Q: The target is the CRISPR-associated endonuclease Cas2 from Roseomonas marmotae: MYVLITYDVEARRTRRFHKLLSRYLVQEQNSVFGGEMTNATLLRLHRELAKIARDDDRVFQVIAENRHNVAVSLLCKSDTNATLRNVAHDHHIKNNMVL

The starting nanobody, numbered sequentially along its chain, is: QVQLQESGGGLVQAGGSLRLSCAASGNFYYPYPVGWYRQAPGKERELVASINSLGDTYYADSVKGRFTISRDNAKNTVYLQMNSLKPEDTAVYYCAASLRIIFNPRLFYESDVDYWGQGTQVTVSS

Predicted structure:
Amino acid sequence: MYVLITYDVEARRTRRFHKLLSRYLVQEQNSVFGGEMTNATLLRLHRELAKIARDDDRVFQVIAENRHNVAVSLLCKSDTNATLRNVAHDHHIKNNMVL
Amino acid sequence: QVQLQESGGGLVQAGGSLRLSCAASGNFYYPYPVGWYRQAPGKERELVASINSLGDTYYADSVKGRFTISRDNAKNTVYLQMNSLKPEDTAVYYCAASLRIIFNPRLFYESDVDYWGQGTQVTVSS
Repeated sequence: MYVLITYDVEARRTRRFHKLLSRYLVQEQNSVFGGEMTNATLLRLHRELAKIARDDDRVFQVIAENRHNVAVSLLCKSDTNATLRNVAHDHHIKNNMVL
Repeated sequence: QVQLQESGGGLVQAGGSLRLSCAASGNFYYPYPVGWYRQAPGKERELVASINSLGDTYYADSVKGRFTISRDNAKNTVYLQMNSLKPEDTAVYYCAASLRIIFNPRLFYESDVDYWGQGTQVTVSS
């Protein structure tokens, strides 16, 4: 399955979340991580998140059953006056090969 | 589309038991947080019990020791076992699921709910 996880925590705590999520997922942006994993791996990640989170933290996630049902894109400009362009994004596929 | 289907409601005498079921249809890949809410006539809807993805549970004080929430991951079903029922337990019971990661099931707010069941009536007669 494809999983996207985002968090909005205090600045002093973001480093721990980043370090943890980088073990499982690919960083797309600050506090935005995505990639493929099994249900069992996702539950392991939830247990580790619970160890670093405060009780009142609520982490956002998006789950898709099949990676092929998900289009992942970066929208970029070449300069301040350029139109927003879709940039091909293949590293999710490459990271998906990490067993 | 994800849908939640409650069952197991009905009429029961005080001191009796009922087991509510909340079966999820659709694509549930992991055990989402689930809460049972109830709404009695003329009252606001209240959280009765909840369970997070890790199996941690919360119970409202009014039902502690009488109600038990549990999950069968193989069936994508959450249960509410209700024992020692009182007339005050009479309400429409709703199951609710969230797509958020909720670490403390006590902090399962209505604003976190992404899916609601249709509700099932529980009536406890004296």

A: Every structure here is predicted, and every binding outcome is inferred from those models rather than measured.

Q: What is your best estimate: do the nanobody replacements F28G, Y30Q and E110L strengthen, weaken or preserve binding?

A: They strengthen it, by this estimate, and become part of the running best. In CDR1, Y30 lies against target L42, H46, Q61 and I63, whereas Q30 touches L43 and hydrogen-bonds to N39. Binder P31 gains target I63 and a backbone hydrogen bond to Q61, while binder Y29 loses contacts, so the loop may be resettling. Positions 28 and 110 make no lasting contact before or after, but no replacement can be credited alone.

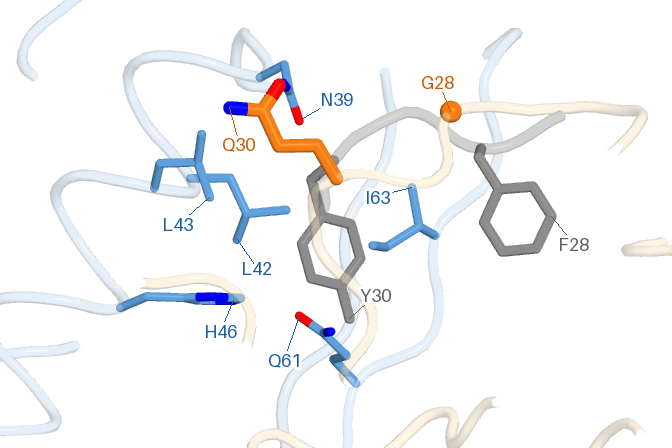
Y30Q and F28G near target N39, L43 and Q61, with old side chains gray, new ones orange and target residues blue. Only one of the repeated predictions is pictured each time, with dashes for its possible hydrogen bonds; the text goes by what most predictions agree on, which may be fewer bonds.

Q: Does the design with Y32P, I101F and L107I show enhanced predicted affinity over the running best?

A: No, greatly diminished. Beforehand, Y32 touches target I63, I101 pairs backbones with target V59, and L107 meets target D55 and D56. Afterwards the nanobody cannot be placed reliably, so contacts cannot identify the cause.

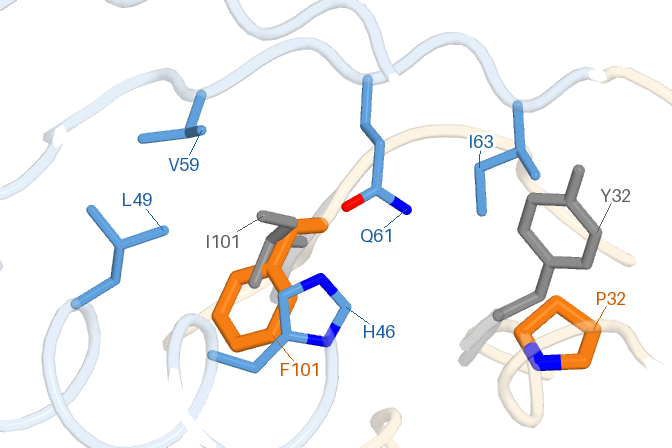
I101F and Y32P near target H46, V59 and I63.

Q: Would you label Y109D a predicted gain, loss or neutral for binding?

A: A loss. In CDR3, Y109 rests against target R58, while aspartate finds no stable contact despite its opposite charge. The ring's reach and broad face probably suit this arginine better.

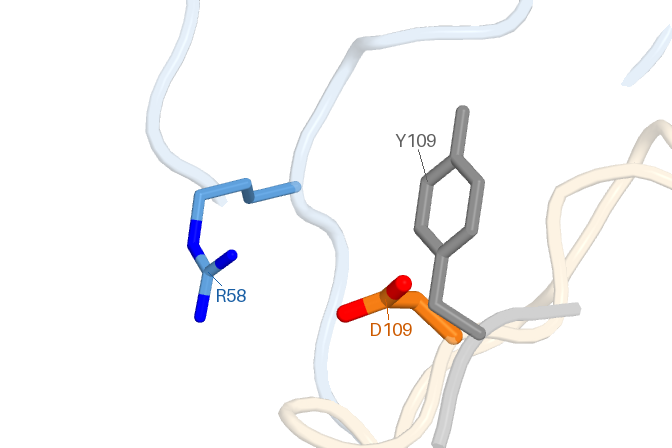
Y109D beside target R58.

Q: True or false: the design with N27K, L54F and L99Y is expected to outperform the running best.

A: False, it is expected to underperform badly. The original residues touch target E65, the H46/R47 pair and F60, respectively. No trustworthy arrangement emerges with the replacements, leaving the cause open.

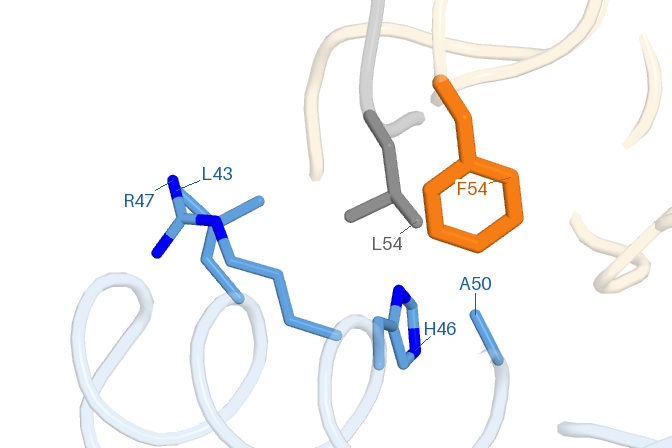
L54F near target H46, R47 and A50.

Q: By your estimate, do N104K and Y109E strengthen, weaken or preserve binding?

A: They weaken it sharply, by this estimate. N104 hydrogen-bonds to target D55, and Y109 leans on target R58. The new charges look complementary, yet yield no dependable model of the complex, suggesting that charge matching cannot replace fit.

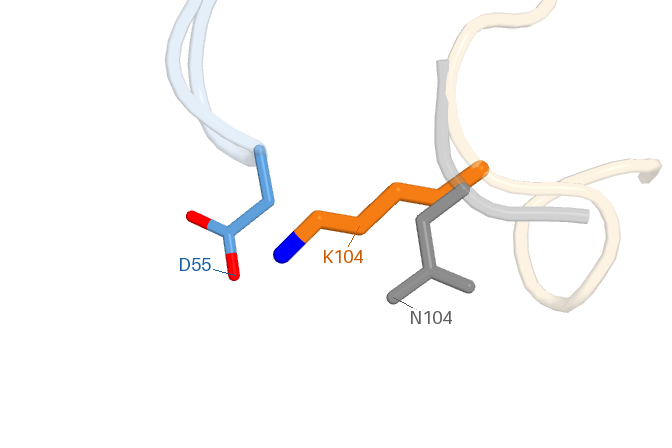
N104K beside target D55.

Q: Is predicted affinity enhanced with S53L, L99E and Y109Q?

A: No, much diminished. The replacements remove the CDR2 hydroxyl that can bond to target H46, the leucine against target F60 and the ring against target R58. Any could matter, since the new geometry is uncertain.

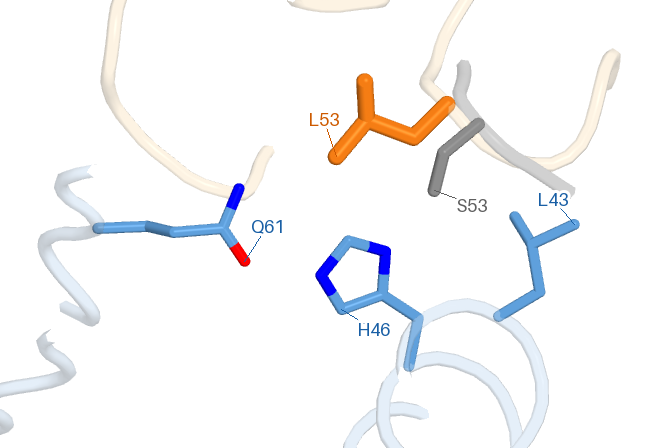
S53L near target L43, H46 and Q61.

Q: How would you label P31Y, L54S and I101L together: gain, loss or neutral?

A: A large predicted loss. Y31 reaches beyond proline's partners to target M1, N39, L43 and H46, and L101 keeps isoleucine's contacts. However, L54 covers target H46 and R47, while serine only grazes R47. Losing that cover may hurt, although the effects are not separated.

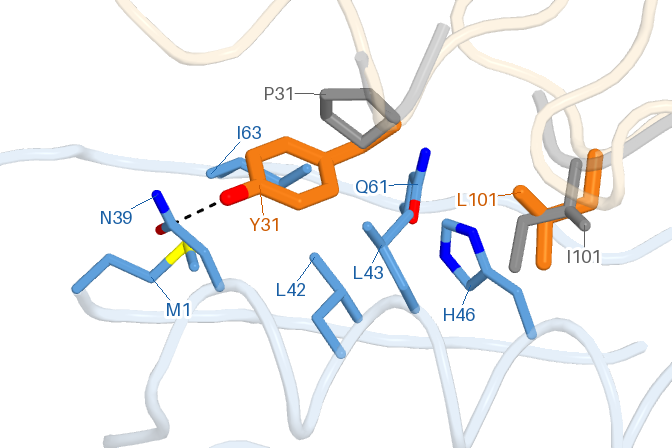
P31Y and I101L near target N39, L42, H46 and Q61.

Q: True or false: the design with Y29F and L99Y would outperform the running best.

A: True, it is predicted to, and both replacements carry forward. Y99 keeps leucine's contact with target F60 and adds backbone hydrogen bonding to Q61, perhaps seating CDR3 better along that strand. Position 29 has no persistent contact either way, though it could contribute indirectly.

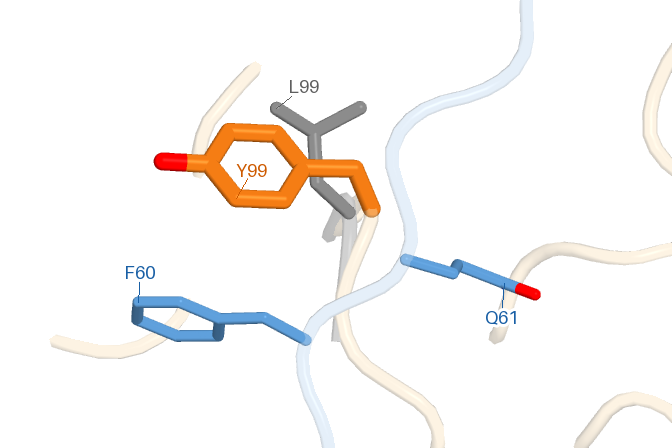
L99Y beside target F60 and Q61.

Q: Could you estimate whether I101F strengthens, weakens or preserves binding?

A: It weakens it greatly, by this estimate. Isoleucine fits among target H46, V59 and Q61. Phenylalanine keeps the backbone bond to V59, but its side chain rests only on H46, and binder Y99 loses target F60. The ring seems too bulky here.

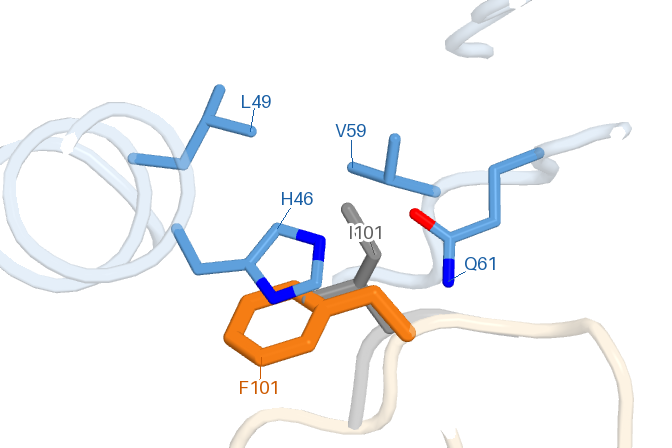
I101F among target H46, L49, V59 and Q61.

Q: Does P31F show enhanced predicted affinity over the running best?

A: Yes, enhanced, and it is kept. Phenylalanine retains proline's contact with target I63 and backbone bond to Q61, while adding M1, N39, L42, L43 and H46. The ring probably helps by covering this largely hydrophobic patch between helix and strands. Tyrosine reaches the same patch, so that earlier setback may stem from its hydroxyl or the accompanying replacements.

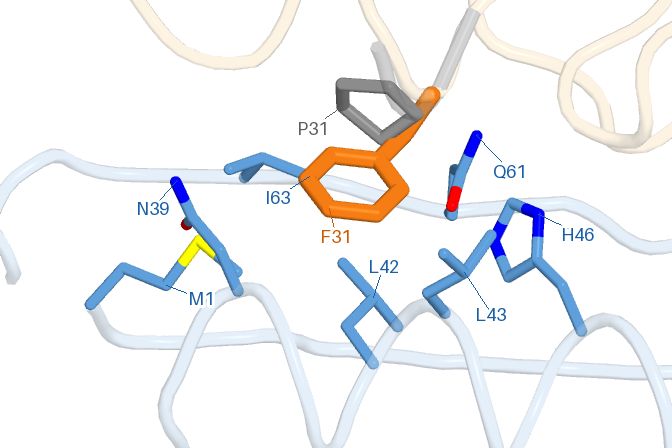
P31F among target M1, L42, L43, H46 and I63.

Q: Is the combination F31T, Y32T and F103V a gain, a loss or neutral?

A: A heavy predicted loss, with no reliable placement. F31 covers the patch just described, Y32 meets target Q61 and I63, and F103 nestles among target L49, A50, A53, D57 and V59. Smaller side chains plausibly leave these surfaces exposed.

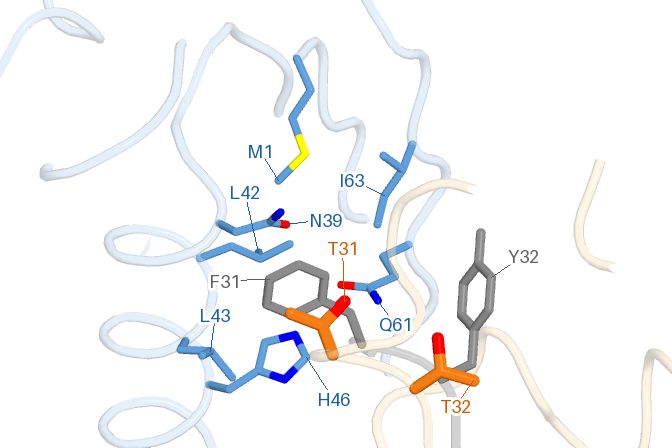
F31T and Y32T near target L42, Q61 and I63.

Q: True or false: I101T would outperform the running best.

A: False, it is predicted to underperform. Threonine keeps the backbone pairing with target V59 and adds another hydrogen bond there, but loses H46 and Q61. Binder Y109 also leaves target R58. The extra bond apparently cannot make up for isoleucine's nonpolar bulk.

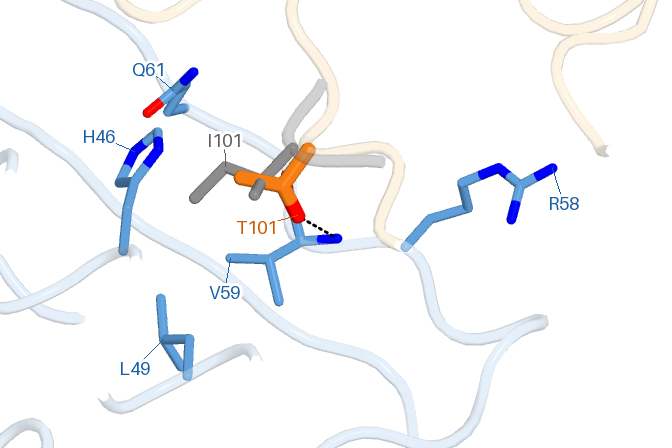
I101T near target H46, V59 and Q61.

Q: Would you expect N27E, F31T and Y32D to strengthen, weaken or preserve binding?

A: Weaken it considerably, by this estimate. E27 still touches target E65 and gains a backbone bond, but brings two negative charges together. T31 loses target M1, N39 and I63, while D32 loses target I63 and only brushes Q61. Repulsion and lost aromatic surface may both contribute.

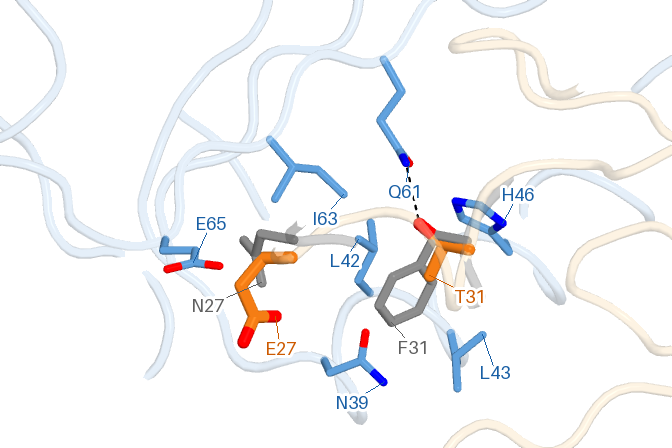
F31T and N27E near target L42, H46, Q61 and E65.

Q: Do F31I, F103Q and L107Y enhance predicted affinity?

A: No, it is greatly diminished. Both phenylalanines give up their rings at largely nonpolar sites, and a bigger residue replaces L107 beside target D55 and D56. The resulting complex is too uncertain to show which matters most.

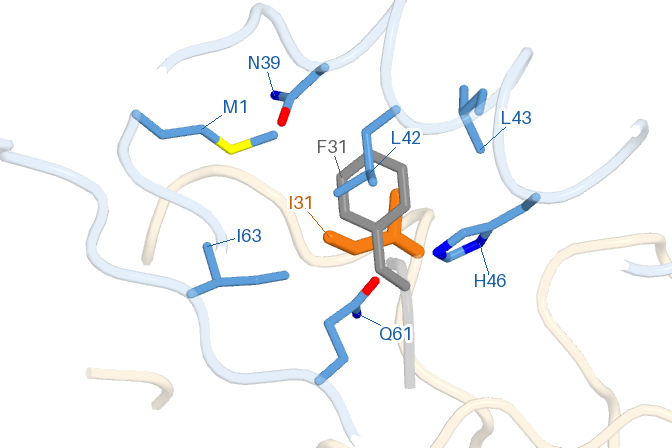
F31I near target L42, L43 and I63.

Q: Which label fits S53L, Y109E and D112Y: gain, loss or neutral?

A: A large predicted loss. L53 touches target L43 and H46 but lacks serine's hydrogen bond. Positions 109 and 112 both let go of target R58, eliminating D112's salt bridge, and binder R100 now sits close to that arginine, where like charges may repel.

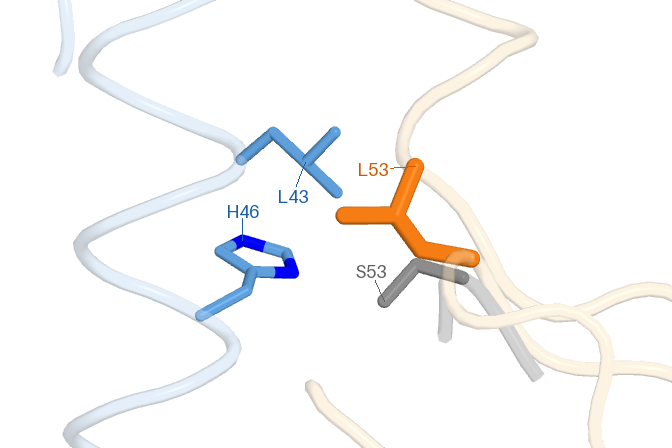
S53L beside target L43 and H46.

Q: True or false: the design with Y32K, I101V and Y109N would outperform the running best.

A: False, it is predicted to underperform. V101 preserves isoleucine's contacts, but K32 loses target I63 and scarcely reaches Q61. N109 loses target R58, as does the backbone bond from binder L107. The missing tyrosines are plausible causes, though neither is isolated.

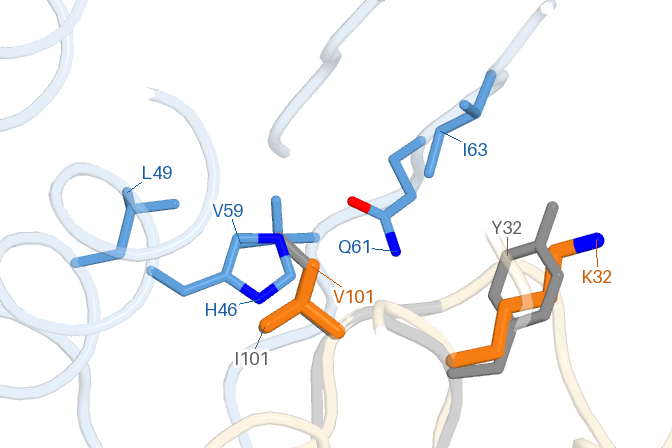
I101V and Y32K near target V59, Q61 and I63.

Q: What is your estimate for Y32P: does it strengthen, weaken or preserve binding?

A: It weakens it severely, by this estimate. Proline loses tyrosine's contacts with target Q61 and I63, and neighboring F31 loses target M1, L42 and H46. Proline's constrained backbone may distort CDR1.

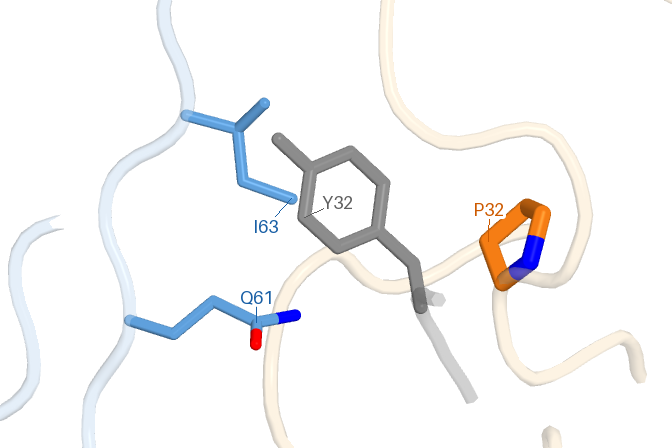
Y32P beside target Q61 and I63.

Q: Which design is best overall?

A: The one carrying F28G, Y29F, Y30Q, P31F, L99Y and E110L. It is predicted to be far better than the start, with a confidently modelled interface: QVQLQESGGGLVQAGGSLRLSCAASGNGFQFYPVGWYRQAPGKERELVASINSLGDTYYADSVKGRFTISRDNAKNTVYLQMNSLKPEDTAVYYCAASYRIIFNPRLFYLSDVDYWGQGTQVTVSS

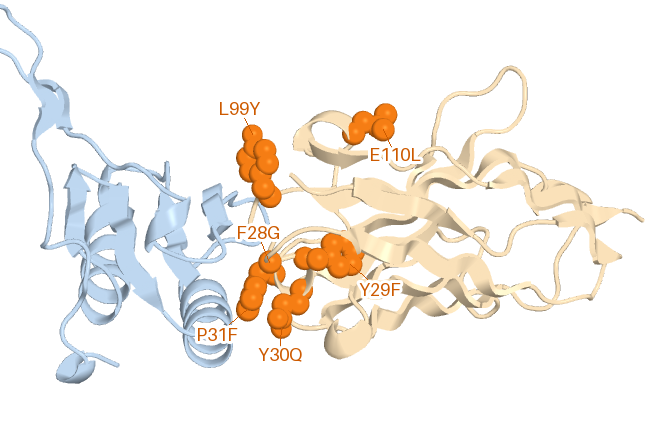
The final complex, with the target pale blue, the binder pale orange and side chains that differ from the start as orange spheres.

Q: What does this target want from a binder?

A: In CDR1, the predictions favor aromatic rings: F31 over the patch around target L42, L43 and I63, and Y32 against target Q61 and I63. In CDR3, they favor a branched, nonpolar I101 beside target V59, and Y109 against target R58.

With evidence only from combined replacements, they also favor hydrophobic L54, Y99, F103 and L107, small hydrogen-bonding S53 and N104 facing target H46 and D55, and acidic D112 paired with target R58.

They disfavor proline at binder position 32, phenylalanine or threonine at 101, and aspartate at 109. Less certainly, they also argue against shrinking the rings at 31 and 103 or placing like charges beside target R58 and E65.